# Mutations in an antibody Fv against a CPCC domain protein

The target is a cysteine-rich CPCC domain-containing protein from Bacillota.

Target sequence: MKYPCPCCGYLTMPVPAAEAIAYICPVCLWENDVFIKSADEPSDENHGMSLNEGRENYNRFGAVHKYELLVPRAPLKEEIPPKSGEFEED

Starting Fv, with heavy (HC) and light (LC) chains each numbered sequentially: VH: QVQLVESGGGSVQPGRSLRLSCEASGFTLSKDLMHWVRQPPGKGLEWVSSIYGSSSTAAYADSVKGRFTISRDNARNSLYLQMNSLRLEDTAFYYCAKAPSKEKSSGFRIDYWGQGTLVTVSS VL: QSVLTQPPSASGTPGQRVTISCSGSSSIIGILYVYWYQQLPGTAPKLLIYRDNNRPSGVPDRFSGSRSGTSASLAISGLRSEDEADYYCAAKNVFGVPQQVFGTGTKVTVL

Predicted structure:
Amino acid sequence: MKYPCPCCGYLTMPVPAAEAIAYICPVCLWENDVFIKSADEPSDENHGMSLNEGRENYNRFGAVHKYELLVPRAPLKEEIPPKSGEFEED
Amino acid sequence: QVQLVESGGGSVQPGRSLRLSCEASGFTLSKDLMHWVRQPPGKGLEWVSSIYGSSSTAAYADSVKGRFTISRDNARNSLYLQMNSLRLEDTAFYYCAKAPSKEKSSGFRIDYWGQGTLVTVSS
Amino acid sequence: QSVLTQPPSASGTPGQRVTISCSGSSSIIGILYVYWYQQLPGTAPKLLIYRDNNRPSGVPDRFSGSRSGTSASLAISGLRSEDEADYYCAAKNVFGVPQQVFGTGTKVTVL
């Protein structure tokens, strides 16, 4: 079972976000920070960026930072959350 | 006071197995990211494996995949490394190591190390 | 496998400043934090610097870390005989479950 990334919402995380110490989402590049208490709090693990800033950057640029050195990947089919809780055939 | 004490090292022939143990005290193991790191005598540090506290997910170095298994026992507050099909290149000091818990400063860092247990693989 | 490269050795006399470089692929150093570990002879490693330039409690301020582009550095100012040790930089895998990448190691000798 995979869990949603707090930043991009895709099911990329192997454990819940509260437990995913140091995990970097391959889709949005957000480094999970278990210490932040709100979406507007600066994240030390993300160089002072807040979760809301990361979400905005992902929506605008396809990643939380414009890293010339890293290319995020698209979400896998199984990482896209289901609408009804059950998968339908293609 | 966080303490990590490794045991189970020894001398074995290639192809044999060993099980390393790491007894933890001063924290609840089930909430932490735990590691095994090894160091061949006179050489550098090499990450071996990590496990999240929920025990559903572990990662392994390519050099040990399929041969080594990391696990934990919450009742004994202990971390284990099962090492099968041992090779000469597995000879090293093996360290049990801990990242910070959620209740402290987060991030990927290894604050606490055991003293290591020596595994020698020789024919 | 990704490699963090360090000079094999560095030396200085007491009171001098010694710097140790750590370089790697741009996918490691250019984005991810660098950590530094000190290993005194015959002992386990000890965390010296985290997140590029932060010191844990109990680490003297004569140890400092910095990062620029694809390179990181550890500086030891006011070199003392007890600083004679092996030093390792480290970073994690860029994606997924954290996997540690250690540098090749630098032996510091105090003359």
């Amino acid at each position: 079972m995979k869990y949603p990334c707090p930043c991009c919402g895709y099911l990329t995380m192997p454990v819940p976000a509260a437990e995913a110490i140091a995990y970097i989402c391959p889709v949005c590049l957000w480094e999970n920070d278990v210490f932040i208490k709100s979406a507007d709090e600066p994240s030390d693990e993300n160089h002072g960026m807040s979760l809301n800033e990361g979400r905005e950057n992902y929506n605008r640029f396809g990643a939380v930072h414009k890293y010339e050195l890293l290319v995020p990947r698209a979400p896998l089919k199984e990482e896209i959350p289901p609408k009804s809780g059950e998968f339908e055939e293609d | 006071q966080v303490q990590l004490v490794e045991s189970g090292g020894g001398s074995v022939q290639p192809g044999r197995s060993l099980r390393l143990s790491c007894e933890a005290s001063g924290f609840t193991l089930s909430k932490d990211l735990m590691h095994w790191v090894r160091q061949p005598p006179g050489k550098g540090l090499e990450w071996v494996s990590s496990i999240y506290g929920s025990s559903s997910t572990a990662a392994y170095a390519d050099s040990v995949k399929g041969r080594f298994t990391i696990s934990r026992d919450n009742a004994r507050n202990s971390l284990y490394l099962q090492m099968n099909s041992l090779r000469l290149e597995d000879t090293a000091f093996y360290y049990c190591a801990k990242a910070p818990s959620k209740e402290k400063s987060s991030g990927f860092r290894i604050d606490y190390w055991g003293q290591g247990t020596l595994v020698t693989v020789s024919s | 496998q990704s490699v963090l490269t360090q000079p094999p050795s560095a030396s200085g006399t007491p009171g001098q400043r010694v710097t140790i470089s750590c370089s790697g692929s741009s996918s490691i150093i250019g984005i991810l934090y660098v950590y530094w570990y000190q290993q005194l002879p015959g002992t386990a490693p000890k965390l010296l610097i985290y997140r590029d330039n932060n010191r844990p409690s109990g680490v003297p301020d004569r140890f400092s870390g910095s990062r620029s582009g694809t390179s990181a550095s550890l500086a030891i100012s006011g070199l003392r005989s007890e600083d004679e040790a092996d030093y390792y930089c480290a970073a994690k895998n860029v994606f997924g479950v954290p996997q540690q990448v250690f540098g090749t190691g630098t032996k510091v000798t105090v003359l």

All structures and binding changes are computational predictions, unconfirmed by measurement.

## HC p.Ala99Thr, LC p.Val97Pro

Our calculations indicate that HC p.Ala99Thr with LC p.Val97Pro favors complex formation, and this variant becomes the parent sequence. HC Thr99 in CDR-H3 gains a marginal contact with target Ile21, while LC Pro97 in CDR-L3 gives up valine's packing against target Tyr23. Elsewhere, hydrogen bonds are both gained and lost, so the contacts do not clearly explain the improvement.

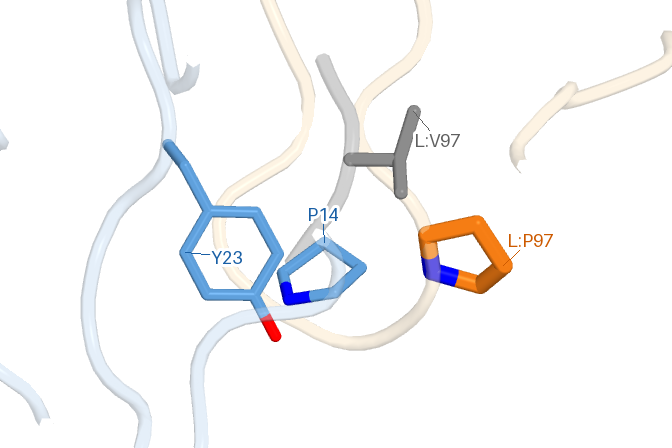
LC p.Val97Pro (old side chain gray, new orange) with target Pro14 and Tyr23 (blue). Dashes in these pictures mark polar contacts in a single prediction; only those that persist from model to model count as bonds in the text.

## HC p.Lys104Ser

For HC p.Lys104Ser, the computed call is no appreciable difference, and the parent sequence stays. The CDR-H3 lysine only grazes target Phe35 and serine makes no lasting contact, suggesting that this side chain contributes little.

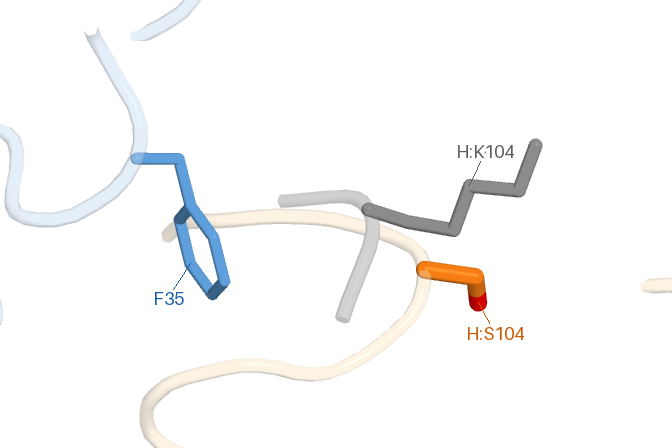
HC p.Lys104Ser with target Phe35.

## LC p.Lys92Tyr

For LC p.Lys92Tyr, predicted binding is lower, and the mutation is dropped. The CDR-L3 lysine lies against target Ala22 and Ile24 and forms a salt bridge with target Glu31. Tyrosine keeps only the Ile24 contact, so losing the charge pair is a likely cause.

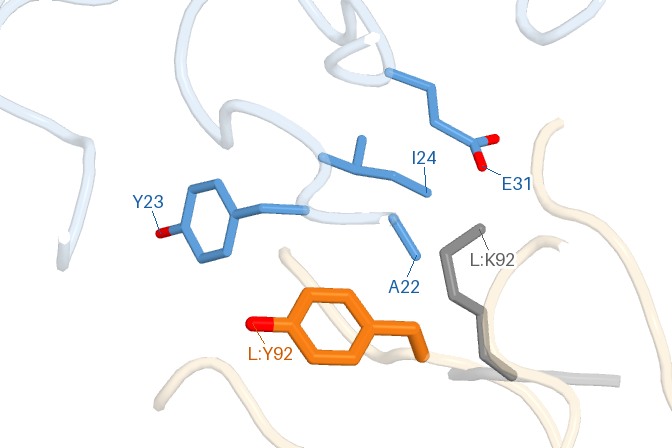
LC p.Lys92Tyr with target Ala22, Tyr23, Ile24 and Glu31.

## HC p.Thr57Tyr, HC p.Lys104Ser, LC p.Phe95Tyr

With these mutations in place, modelled engagement of the target is better than by the parent sequence, and all three are carried forward. HC Tyr57 in CDR-H2 still rests on target Pro14 but loses threonine's hydrogen bond to its backbone. LC Tyr95 in CDR-L3 retains target Leu70, adds packing against target Leu29 and hydrogen-bonds to the target Val71 backbone. Since HC p.Lys104Ser is neutral alone, one or both tyrosines probably supply the gain.

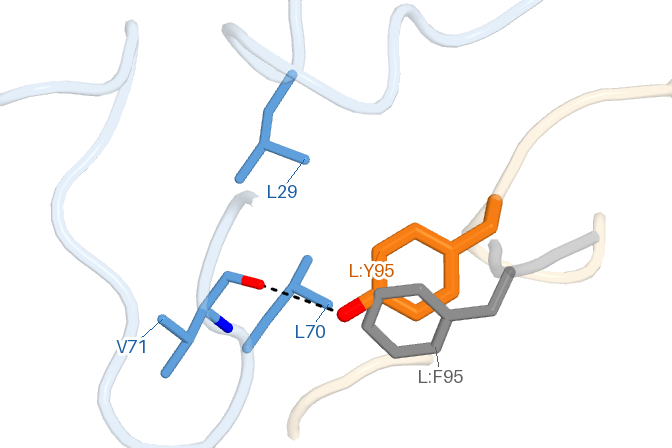
LC p.Phe95Tyr with target Leu29, Leu70 and Val71.

## LC p.Ile28Asn

With LC p.Ile28Asn included, the binder is expected to outbind the parent sequence, and the mutation is kept. Neither residue at this CDR-L1 position contacts the target steadily, so the effect is presumably indirect. LC Leu32, Val94 and Pro98 gain packing against target Ile24, Leu29 and Tyr23, respectively, although hydrogen bonds to target Val71 and Ile24 disappear.

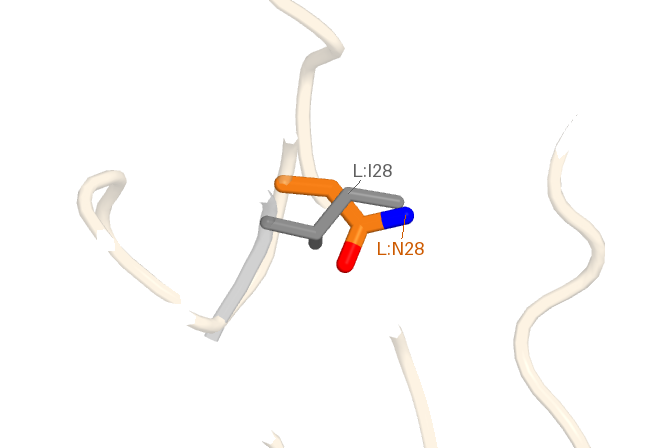
LC p.Ile28Asn, with no target residue near enough to draw.

## LC p.Arg51Trp

Our calculations indicate that LC p.Arg51Trp disfavors complex formation, and it is discarded. The CDR-L2 arginine forms salt bridges with target Asp44 and Glu45. Tryptophan preserves the packing against Asp44 but neither bridge, suggesting that this acidic loop prefers a cationic partner.

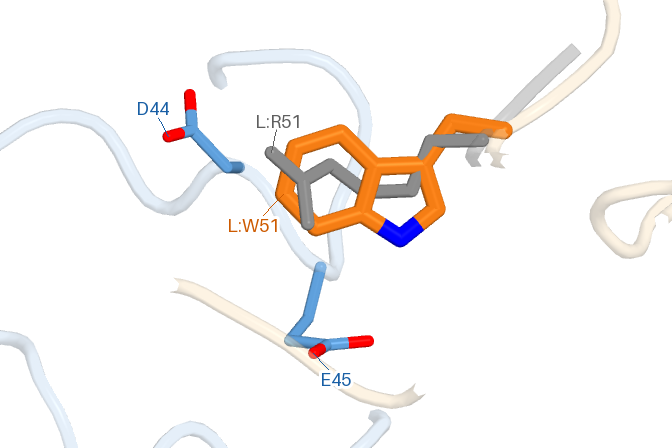
LC p.Arg51Trp with target Asp44 and Glu45.

## HC p.Tyr52Asn, HC p.Ser105Tyr

For this pair, the computed call is much worse, and neither mutation is kept. HC Tyr52 in CDR-H2 covers target Val15, Ala20 and Ile21 and hydrogen-bonds to the Ile21 backbone. Asparagine offers only a bond to the target Glu19 backbone, and the pose shifts. HC Tyr105 in CDR-H3 skims target Phe35 and Glu45, where serine has no stable contact. Lost nonpolar packing is a plausible cause, but the mutations cannot be separated.

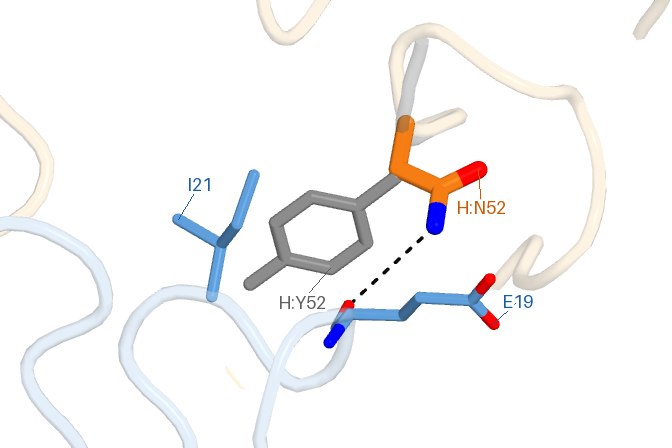
HC p.Tyr52Asn with target Glu19 and Ile21, the old binder overlaid on the new pose.

## HC p.Tyr52Asp, HC p.Lys102Asp

For these two mutations, predicted binding is far lower, and the parent sequence stands. They remove the HC Tyr52 ring and a CDR-H3 lysine that brushes target Phe35. The complex cannot be modelled reliably, so the new contacts are unknown, though added negative charge may suit this acidic target poorly.

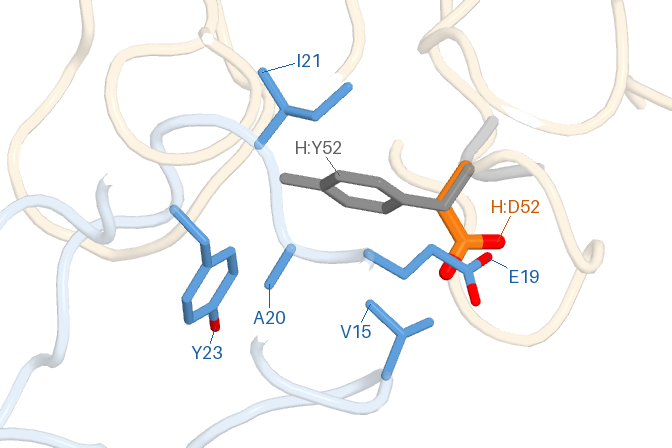
HC p.Tyr52Asp laid onto the parent pose, with target Val15, Glu19, Ala20 and Ile21.

## HC p.Ser54Asn, HC p.Phe108Leu, LC p.Arg51Glu

With these mutations in place, modelled engagement is much poorer than by the parent sequence, and none is retained. HC Asn54 keeps a hydrogen bond to target Glu19 and HC Leu108 still meets target Ala22, but their backbone bonds to target Glu19 and Glu45, respectively, are lost. LC Glu51 forfeits arginine's salt bridges to target Asp44 and Glu45, and repulsion there may add to the penalty.

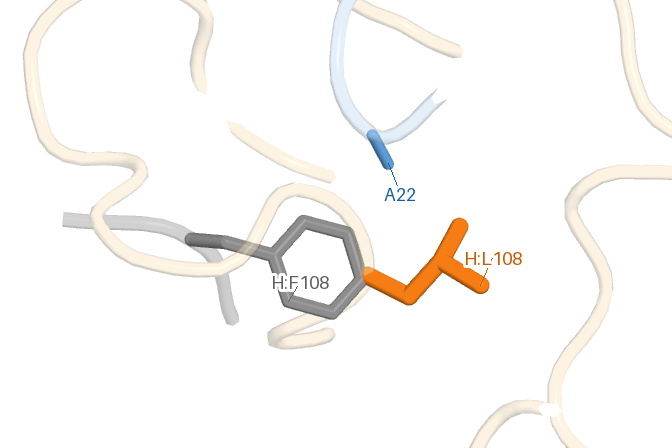
HC p.Phe108Leu with target Ala22, the old binder overlaid on the new pose.

## HC p.Tyr52Phe, LC p.Tyr33Arg

With both mutations included, the binder is expected to fall far short of the parent sequence, which is retained. HC Phe52 keeps target Val15 and Ala20 and reaches Tyr23, but loses the packing and hydrogen bond with target Ile21. In CDR-L1, LC Tyr33 engages target Asp44, Glu45 and His47 through packing and hydrogen bonds. Arginine keeps only the Asp44 backbone bond and His47 packing, so either mutation could be costly.

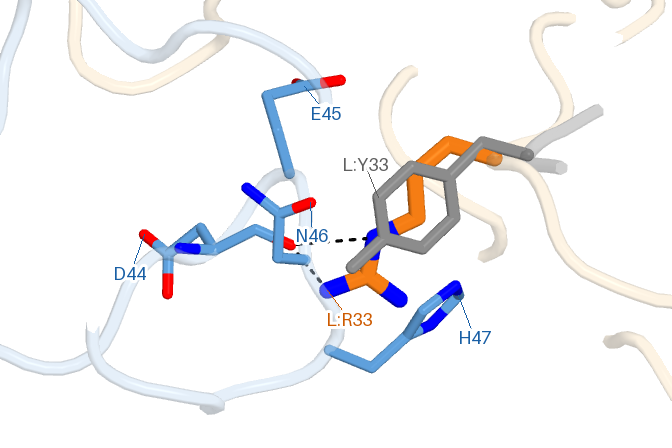
LC p.Tyr33Arg with target Asp44, Glu45, Asn46 and His47.

## HC p.Ser105Leu

Our calculations indicate that HC p.Ser105Leu disfavors complex formation, so serine stays. Serine has no persistent target contact, and leucine scarcely reaches target Asp44. The light-chain packing gained with LC p.Ile28Asn is lost while other contacts appear, so bulk here may disturb the fit indirectly.

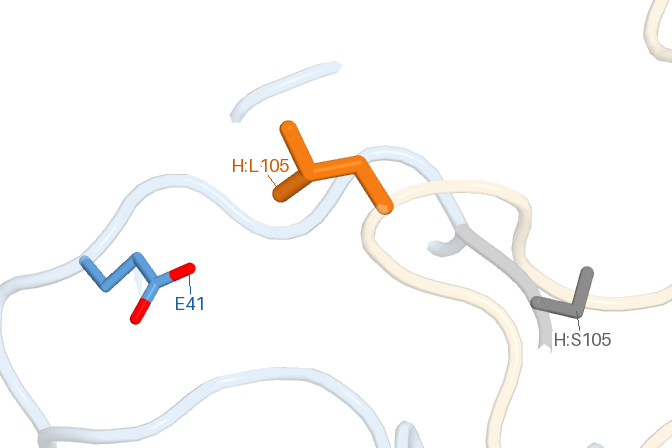
HC p.Ser105Leu with target Glu41, the old binder overlaid on the new pose.

## HC p.Ser105Arg, HC p.Gly107Tyr, LC p.Ser27Asn

For this combination, the computed call is much worse, and it is set aside. HC Tyr107 packs against target Phe35 and Asp44, whereas glycine only skirts target Phe35 and Glu45. HC Arg105 and LC Asn27 make marginal contacts, and CDR-L3 packing rearranges, with LC Tyr95 leaving target Leu70. Extra bulk in CDR-H3 may be responsible, but no mutation is isolated.

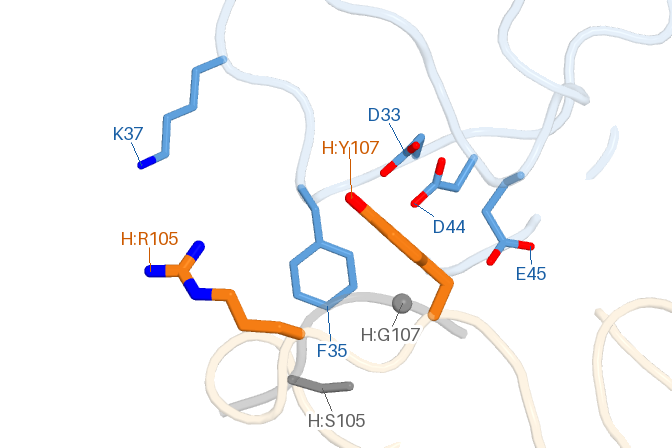
HC p.Gly107Tyr and p.Ser105Arg with target Phe35, Asp44 and Glu45.

## HC p.Tyr52His, HC p.Lys102Trp

For this pair, predicted binding is far lower, and both mutations are dropped. Histidine is smaller and more polar than the tyrosine covering target Val15, Ala20 and Ile21, while tryptophan replaces the lysine near target Phe35. No dependable pose emerges, so contacts cannot explain the loss.

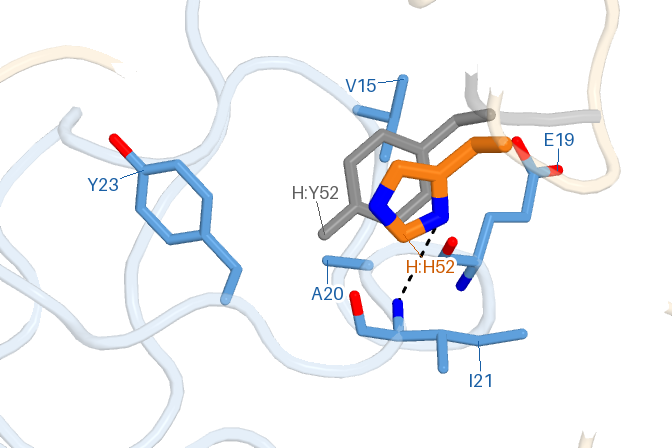
HC p.Tyr52His with target Val15, Glu19, Ala20, Ile21 and Tyr23.

## HC p.Gly53Lys, HC p.Thr99Glu, HC p.Lys102Ile

With these mutations in place, modelled engagement is much weaker than by the parent sequence, which stands. HC Lys53 and Glu99 replace glancing contacts with packing against target Glu19 and Ala22, respectively, while HC Ile102 remains peripheral. The HC Phe108 backbone loses its hydrogen bond to target Glu45, though this hardly explains so large a decline.

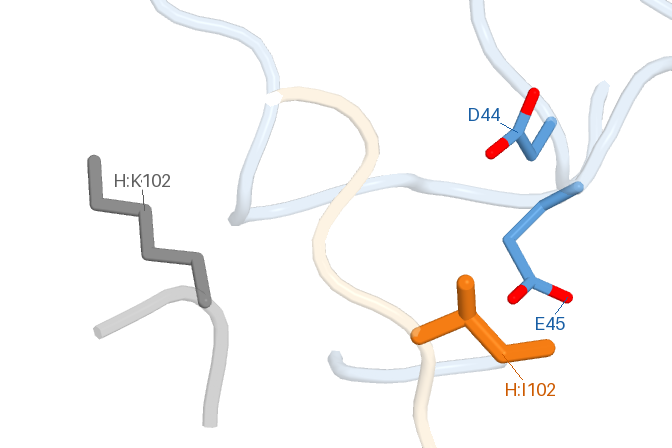
HC p.Lys102Ile with target Asp44 and Glu45, the old binder overlaid on the new pose.

## HC p.Glu103Asp, LC p.Asn93Asp

With both mutations included, the binder is expected to outbind the parent sequence, and both are adopted. Neither original residue contacts the target steadily. HC Asp103 in CDR-H3 just reaches target Phe35, and LC Asp93 in CDR-L3 remains unengaged, so the contacts leave the gain unexplained.

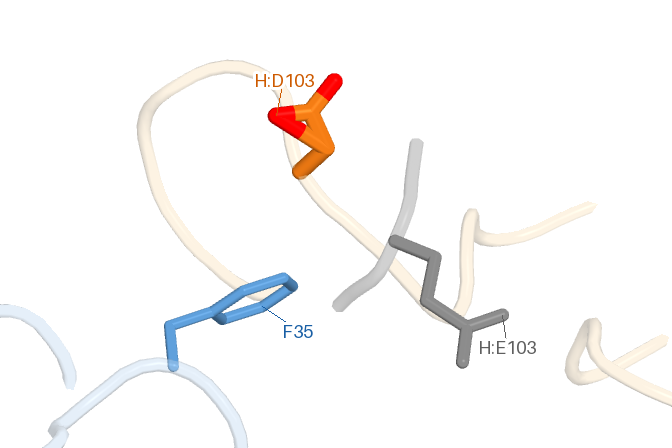
HC p.Glu103Asp with target Phe35, the old binder overlaid on the new pose.

## HC p.Ser55Asn

Our calculations indicate that HC p.Ser55Asn strongly disfavors complex formation, and it is rejected. This CDR-H2 position trades packing against target Val15 for a hydrogen bond to the target Pro14 backbone. HC Phe108 and LC Tyr33 lose hydrogen bonds to target Glu45 and His47, respectively, suggesting that the larger side chain unsettles distant parts of the interface.

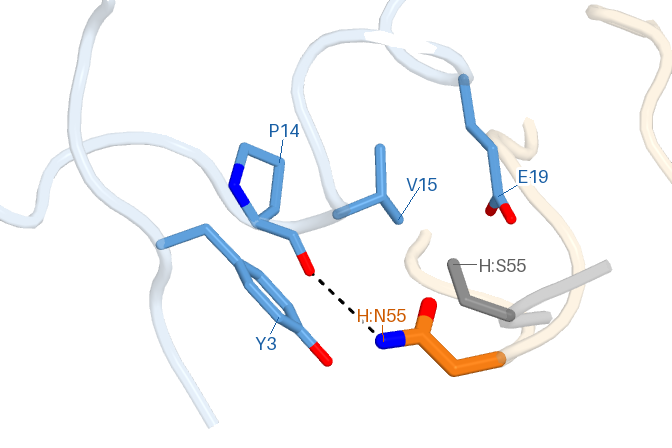
HC p.Ser55Asn with target Tyr3, Pro14, Val15 and Glu19.

## HC p.Tyr52Trp, LC p.Ser26Thr, LC p.Arg51Lys

For this combination, the computed call is essentially no difference, and the parent sequence stays. HC Trp52 keeps tyrosine's current contacts with target Ala20 and Tyr23, adding packing and a hydrogen bond with target Ile21. LC Thr26 loosens serine's contact with target Leu69. LC Lys51 loses arginine's packing against target Asp44 but keeps that salt bridge and adds one to target Glu45. Conserved chemistry probably explains the tolerance, although opposing effects could cancel.

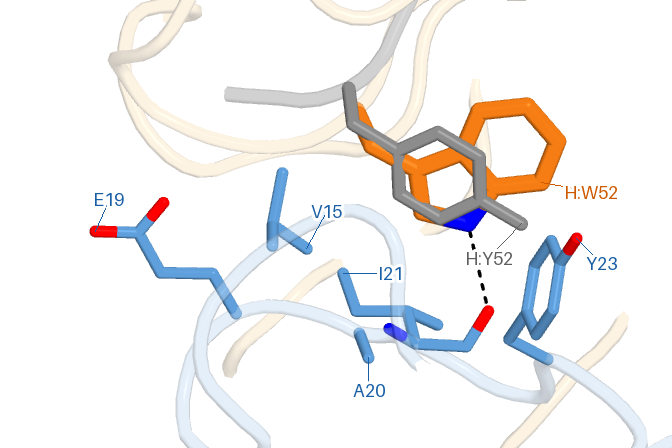
HC p.Tyr52Trp with target Val15, Glu19, Ala20, Ile21 and Tyr23.

## Final design

The best design is the variant that adds HC p.Glu103Asp and LC p.Asn93Asp. It also carries HC p.Thr57Tyr, p.Ala99Thr and p.Lys104Ser, and LC p.Ile28Asn, p.Phe95Tyr and p.Val97Pro. It is predicted to bind far better than the starting Fv, and its interface is modelled with confidence.

Final sequence: VH: QVQLVESGGGSVQPGRSLRLSCEASGFTLSKDLMHWVRQPPGKGLEWVSSIYGSSSYAAYADSVKGRFTISRDNARNSLYLQMNSLRLEDTAFYYCAKTPSKDSSSGFRIDYWGQGTLVTVSS VL: QSVLTQPPSASGTPGQRVTISCSGSSSNIGILYVYWYQQLPGTAPKLLIYRDNNRPSGVPDRFSGSRSGTSASLAISGLRSEDEADYYCAAKDVYGPPQQVFGTGTKVTVL

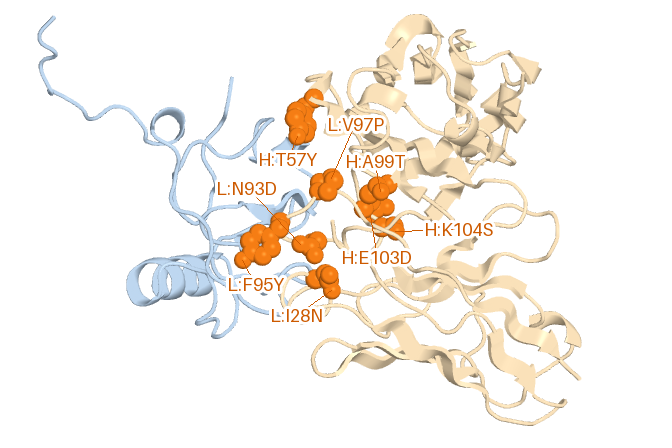
The final complex, with the target pale blue, the binder pale orange and side chains that differ from the start as orange spheres.

## What the predictions favor

The predictions favor positive charge opposite the target's acids: lysine at LC 92 for target Glu31, and arginine or possibly lysine at LC 51 for target Asp44 and Glu45. LC Tyr33 and the HC Phe108 backbone add hydrogen bonds to the latter loop.

Near target Ala20, Ile21 and Tyr23, a large aromatic able to donate a hydrogen bond, tyrosine or tryptophan, appears preferred at HC 52, although every replacement there comes with other mutations. Further packing comes from HC Leu33, Tyr57 and Phe108 on target Ile21, Pro14 and Ala22, respectively, and from LC Ile31, Val94 and Tyr95 around target Leu70. Away from direct contact, asparagine is favored over isoleucine at LC 28.

The predictions argue against removing the positive charge at LC 51 or LC 92, shrinking HC Tyr52, or enlarging the serines at HC 55 and HC 105, even when the replacement gains a contact of its own.